# Designing a minibinder against a LysM domain protein

A site that mixes exposed tryptophans, acidic loop residues and open backbone poses a problem of balance. A binder must cover the greasy surfaces while replacing the hydrogen bonds that nearby polar groups would otherwise make with water. The target here was a LysM peptidoglycan-binding domain-containing protein from Biomaibacter acetigenes.

Target sequence: MIKGDNMLHRLELYGRGQKYSVESGDTWCSLANRFLGNPHLWWAIASANGIDDPTQEPRSGTVILIPDYNDVLQVIEQ

Starting minibinder, 74 residues: SDEELLREVRRRAERRLKEPVRAALIKPVPGAEDDTKYIRVHFESGRVVNLVRIRIGEDRFKLFAIGREAAAFQ

Binding was never measured; every structure and outcome below is a model's prediction.

At the start, the binder's fourth strand paired with the target backbone at H9 and L11. Its second and third strands covered target W42, W43 and the loop from D52 to T55, while its first helix met target I2 and L8. Each design was built on and compared with the best so far, called the working design. Residues belong to the binder unless marked as the target's.

## 1. Positions 18, 33 and 38

The first design changed K to R at position 18, E to N at position 33 and Y to F at position 38. It was a better predicted binder than the start and became the working design.

Loop residue E33 had simply rested against target H40, whereas the shorter, neutral N33 also hydrogen-bonded to it. On strand 2, F38 covered target P54 and T55 as the tyrosine had, so that packing needed no hydroxyl. Nearby, T36 gained a hydrogen bond to target W42. Position 18 made no lasting contact either way, and no single edit could be credited.

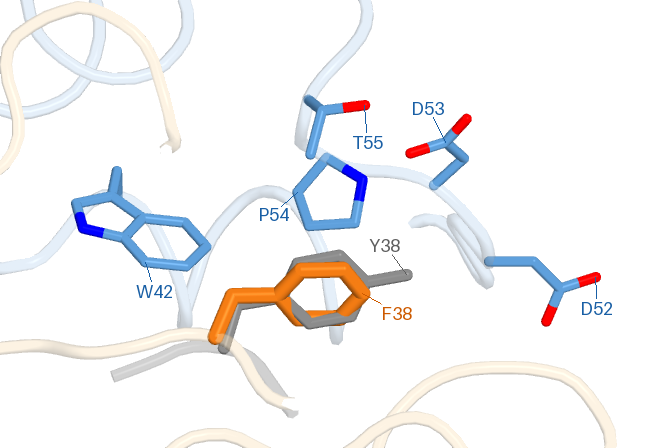
Y to F at position 38 beside target W42, P54 and T55, with the old side chain gray, the new one orange and the target's residues blue. Only one of the repeated predictions is pictured each time, with dashes for its possible hydrogen bonds; only those that persist from model to model count as bonds in the text.

## 2. Positions 12, 36 and 56

Next came R to L at position 12, T to S at position 36 and I to V at position 56. This design scored above the working design, and all three edits were kept.

Each smaller side chain preserved a contact. Helical L12 still lay against target I2, and loop residue V56 against target I76. S36 kept the hydrogen bond to target W42 while shedding threonine's packing with target H40 and W43. L63 also picked up target I2, but the contacts did not clearly explain the gain.

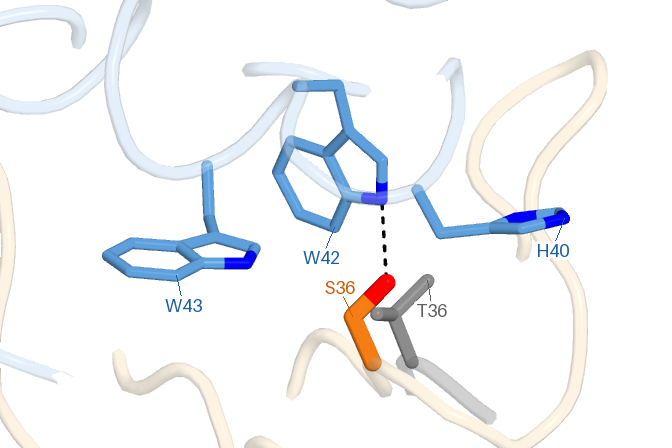
T to S at position 36, with target H40, W42 and W43.

## 3. Positions 51, 53 and 64

Changing L to V at position 51, R to N at position 53 and F to I at position 64 was predicted to weaken binding greatly. The edits were dropped.

On strand 4, the F64 ring had spanned target L8, L11 and W43, of which isoleucine reached only W43. On strand 3, N53 hardly reached target I2, and V51 lost a marginal contact with target M7. Shortening these side chains together probably left the interface underfilled.

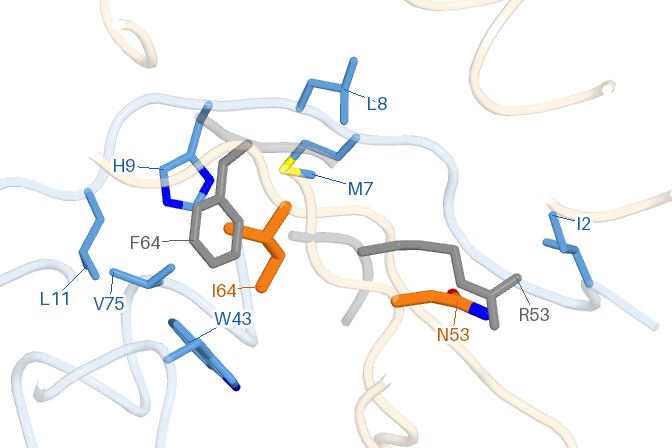
F to I at position 64 and R to N at position 53, with target I2, L8, L11 and W43.

## 4. Positions 11, 35 and 40

This design combined R to D at position 11, D to V at position 35 and R to W at position 40. It was a much poorer predicted binder and was set aside.

From strand 2, R40 had formed a salt bridge with target D53 and a hydrogen bond to the backbone of target D52. The bulky, uncharged tryptophan made neither. V35 gained packing against target H40. Position 11 lay outside the interface, although aspartate there may have destabilized helix 1.

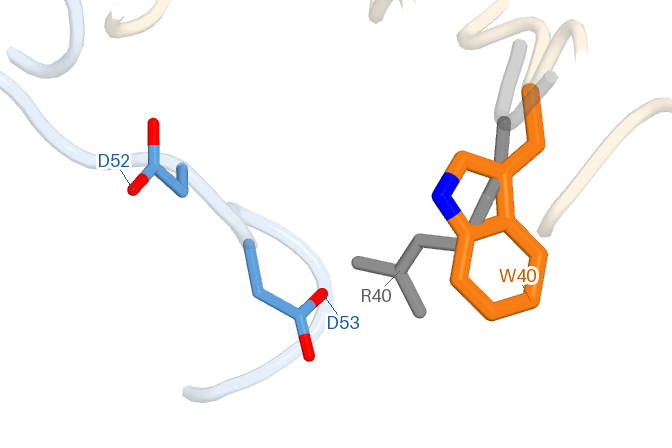
R to W at position 40, near target D52 and D53.

## 5. Positions 30, 61 and 66

With P to M at position 30, F to I at position 61 and I to W at position 66, the design scored far below the working design, which stayed in place.

In its loop, W66 retained target S47 and P54, added target L11 and W42, and hydrogen-bonded to the backbone of target I51. Position 30, however, shifted from target T55 to E57, and position 61 from target M1 to I2, while K62 lost its bond to target V75. The large ring may have won its contacts at the expense of the fit elsewhere.

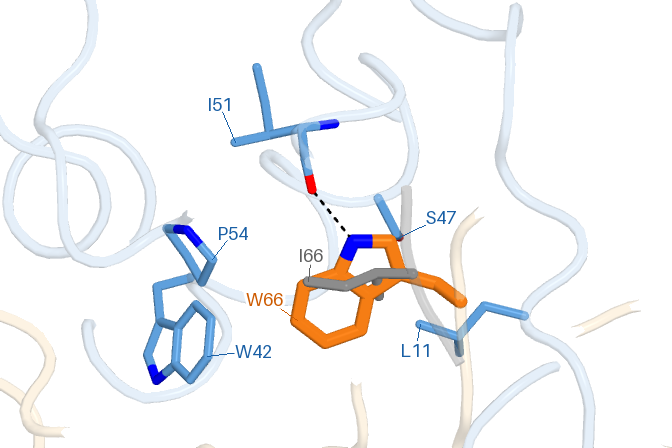
I to W at position 66, among target L11, W42, S47, I51 and P54.

## 6. Position 33

A single edit, N to R at position 33, was predicted to weaken binding and was not kept.

Arginine still lay against target H40 but lacked asparagine's hydrogen bond. Because the edit stood alone, it suggested that a short amide suited this histidine better than a long cationic chain.

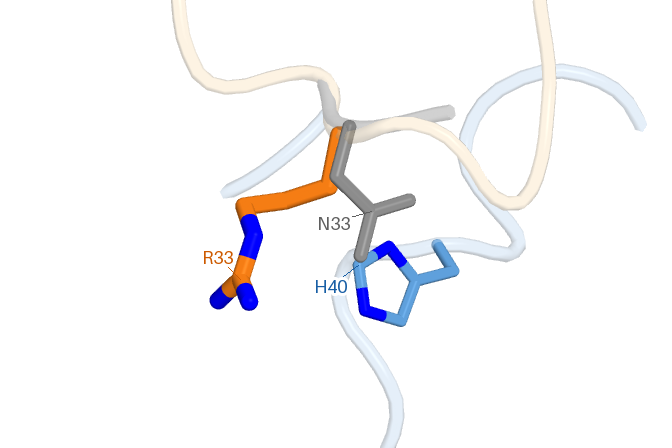
N to R at position 33, beside target H40.

## 7. Positions 33, 62 and 63

The edits were N to H at position 33, K to L at position 62 and L to Y at position 63. The result was expected to be a weaker binder and was discarded.

H33 also failed to hydrogen-bond to target H40. On strand 4, K62 had bonded to the target backbone at V75, I76 and Q78, which a leucine side chain cannot do. Y63 leaned on target L8 but gave up the backbone pairing there, along with packing against target I2 and M7. Any of these losses could have contributed.

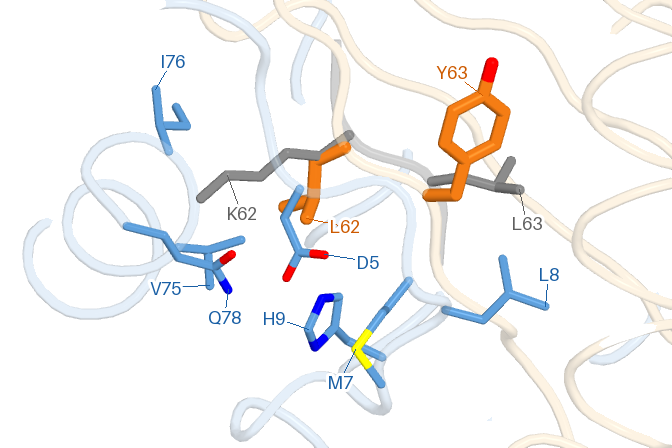
L to Y at position 63 and K to L at position 62, with target M7, L8, V75, I76 and Q78.

## 8. Position 37

Changing K to L at position 37 was predicted to strengthen binding, and this became the working design.

Neither side chain made lasting contact with the target, yet the neighbours on strand 2 gained. S36 bonded to the backbone of target H40, and F38 reached target W42. Farther away, L12 met target N6. Leucine may have steadied the strand, a reminder that an edit can matter without touching the target.

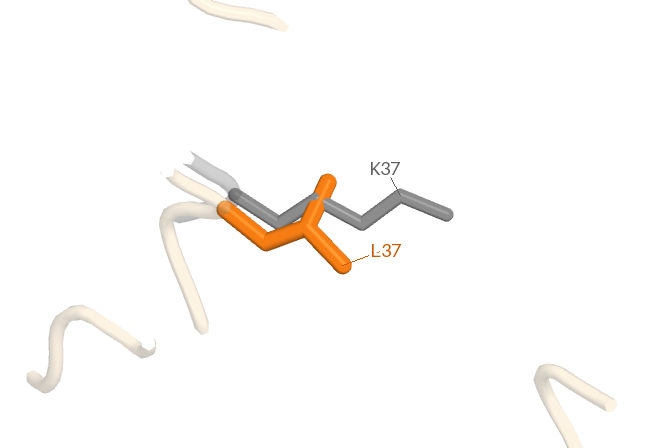
K to L at position 37, with no target residue near enough to draw.

## 9. Positions 33, 53 and 64

This design carried N to S at position 33, R to W at position 53 and F to L at position 64. It scored below the working design and was dropped.

S33 kept a hydrogen bond to target H40 but no longer packed against it. W53 did the reverse, staying against target I2 while losing arginine's bond to the backbone of target M1. L64 held target H9 and L11 and exchanged target V75 for W43. The comparison could not separate these effects.

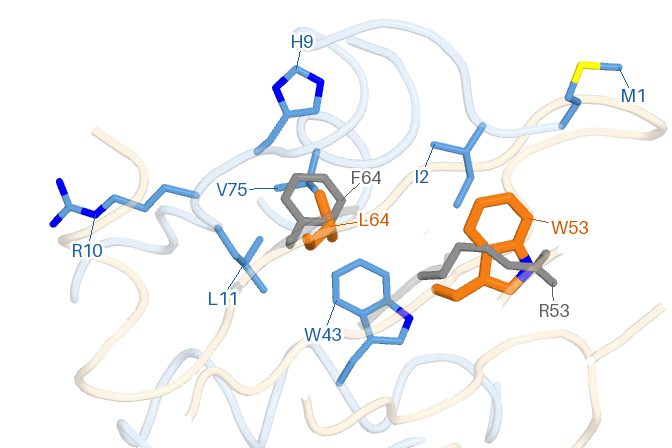
F to L at position 64 and R to W at position 53, with target M1, I2, H9, L11, W43 and V75.

## 10. Positions 40, 50 and 63

Together, R to I at position 40, N to D at position 50 and L to V at position 63 gave a far poorer predicted binder. None was retained.

On strand 3, N50 had hydrogen-bonded to the backbone of target D52. Aspartate instead put a negative charge beside that acidic residue, just as I40 removed a positive charge and the salt bridge to target D53. Repulsion was a plausible cause. V63 still touched target I2 and L8 but lost its backbone pairing with target H9.

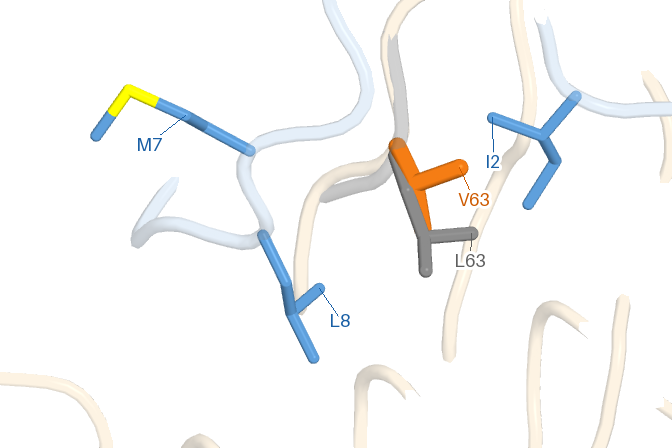
L to V at position 63, with target I2, M7 and L8.

## 11. Positions 33, 38 and 62

Here the edits were N to P at position 33, F to W at position 38 and K to Y at position 62. The design was expected to be a much weaker binder and was rejected.

The binder could not be placed reliably, so its new contacts were unknown. On chemical grounds, proline could not donate a hydrogen bond to target H40, tryptophan might have crowded target W42 and P54, and tyrosine lacked the flexible amine suited to the backbone of target V75 and Q78.

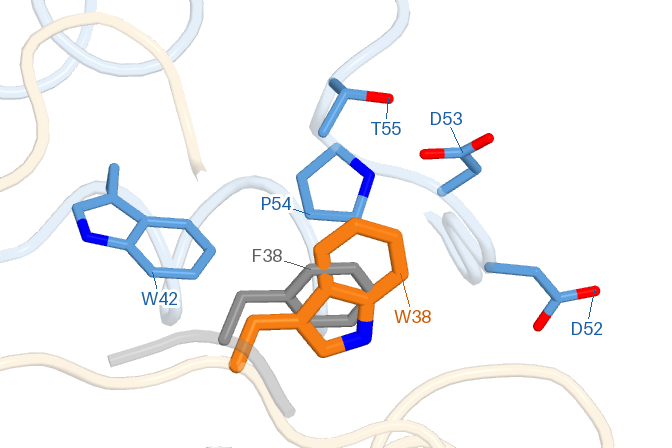
F to W at position 38, with target W42, P54 and T55.

## 12. Positions 50, 63 and 68

Changing N to H at position 50, L to N at position 63 and R to I at position 68 was predicted to weaken binding. The working design stood.

H50 preserved the bond to the backbone of target D52. N63 kept its strand pairing but lost leucine's hydrophobic contact with target I2 and L8. Likewise, loop residue I68 kept its backbone bond to target D52 but lost the salt bridge. Backbone bonds alone apparently did not suffice.

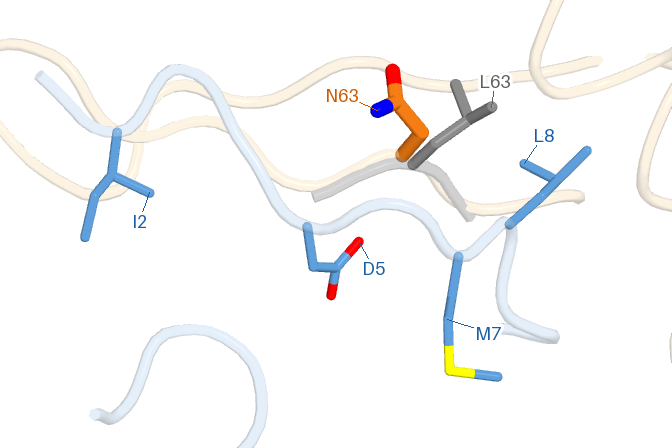
L to N at position 63, near target I2, D5, M7 and L8.

## 13. Positions 1, 36 and 40

The design with S to N at position 1, S to A at position 36 and R to K at position 40 scored about level with the working design and was not adopted.

Position 1 had only grazed target M1. A36 lost serine's hydrogen bonds but sat against target W42 and W43, while K40 made no lasting contact. The arginine salt bridge therefore looked dispensable in this combination. Alanine's packing may have compensated, or lysine's charge may still have suited the acidic loop from a distance.

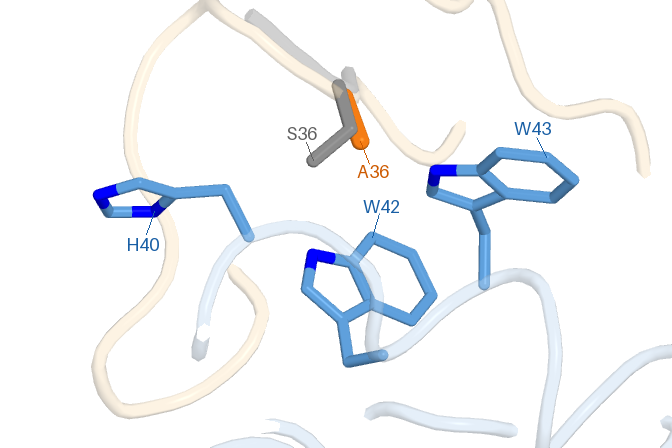
S to A at position 36, with target H40, W42 and W43.

## 14. Position 8

Changing E to Y at position 8 left predicted binding essentially unchanged, so glutamate stayed.

From helix 1, the ring settled against target I2 and N6, which glutamate had only brushed. Meanwhile L12 lost target N6 and L63 lost target I2. The new packing seemed merely to replace the old.

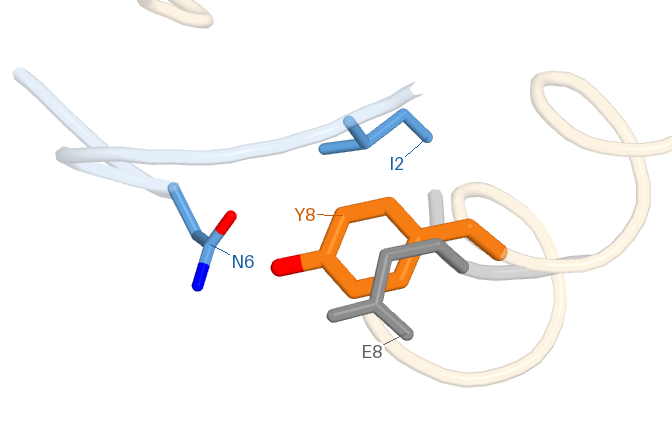
E to Y at position 8, beside target I2 and N6.

## 15. Positions 5, 13 and 16

Helix 1 received L to T at position 5, A to P at position 13 and R to N at position 16. These edits were predicted to weaken binding sharply and were discarded.

L5 had covered target M1 and I2, and R16 had lain along target L8. Their smaller polar replacements held none of these. P13 only skimmed target N6 and M7 and, lacking a backbone NH, may have distorted the helix.

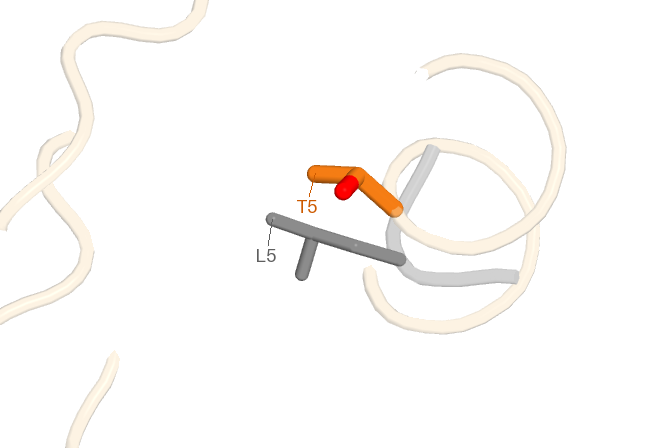
L to T at position 5, with the old binder laid onto the new pose and no target residue near enough to draw.

## 16. Position 64

On its own, F to L at position 64 gave an about equally good predicted binder. The working design kept phenylalanine.

Leucine held target H9 and V75 and traded target L11 for W43, so an aromatic ring did not appear essential. This suggested that the decline in design 9 involved position 33 or 53.

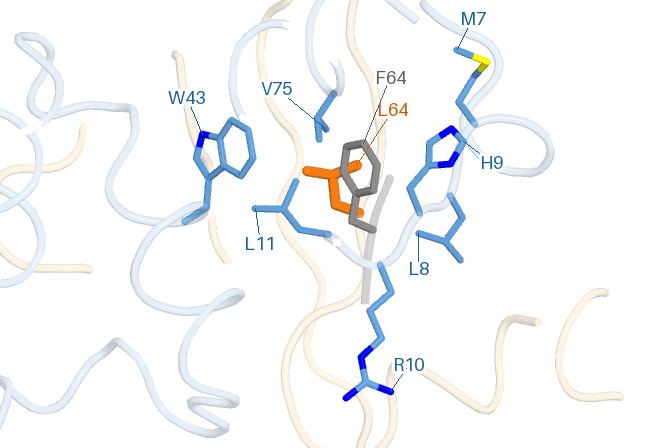
F to L at position 64, among target H9, L11, W43 and V75.

## 17. Position 66

With I to T at position 66, the design was expected to be a weaker binder, and the edit was dropped.

Isoleucine had nestled against target S47 and P54, whereas the smaller, more polar threonine made only glancing contacts. R40 and K62 also lost their links to target D53 and V75, respectively. New bonds from D59 and F61 to target K3 apparently did not make up the difference.

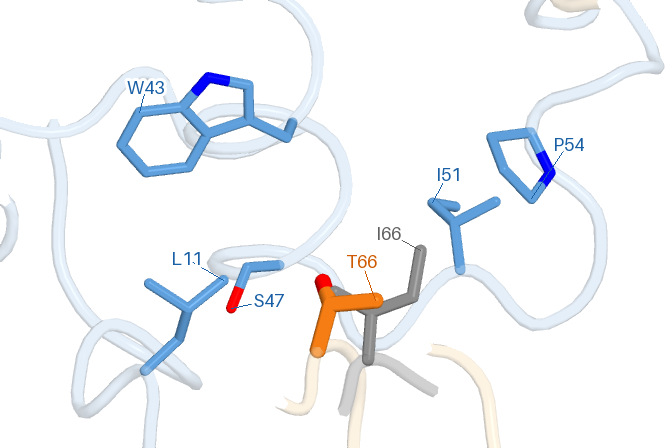
I to T at position 66, with target L11, W43, S47 and P54.

## What the predictions favored

Design 8 was the best overall and a far better predicted binder than the start. It carried the edits of designs 1, 2 and 8, giving L12, R18, N33, S36, L37, F38 and V56.

Final sequence: SDEELLREVRRLAERRLREPVRAALIKPVPGANDDSLFIRVHFESGRVVNLVRIRVGEDRFKLFAIGREAAAFQ

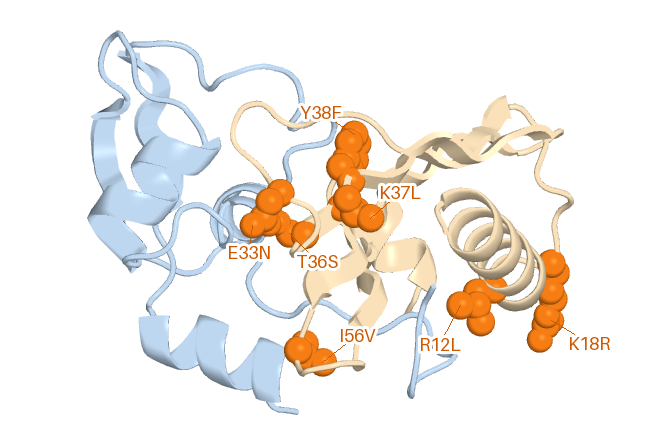
The final complex, with the target pale blue, the binder pale orange and side chains that differ from the start as orange spheres.

Around target W42, W43 and P54, the predictions favored hydrophobic cover from V29, F38, V52, I54 and I66. Along the target's N-terminal stretch, they favored an intact helix bearing L5 and R16, leucine at 63 for both packing and strand pairing, and phenylalanine or leucine at 64. Single edits most directly supported isoleucine over threonine at 66, asparagine over arginine at 33, and leucine over lysine at 37.

The favored polar contacts were N33 with target H40, K62 with the target's C-terminal backbone, and a neutral donor at 50 beside target D52, with positive residues at 40 and 68 nearby. Positions 8 and 36 appeared more tolerant.

The changes to avoid, inferred mostly from combined edits, were an acid beside target D52, a proline within helix 1, much larger rings at 38 or 66, and small polar residues in place of the hydrophobic ones at 5, 63 and 66.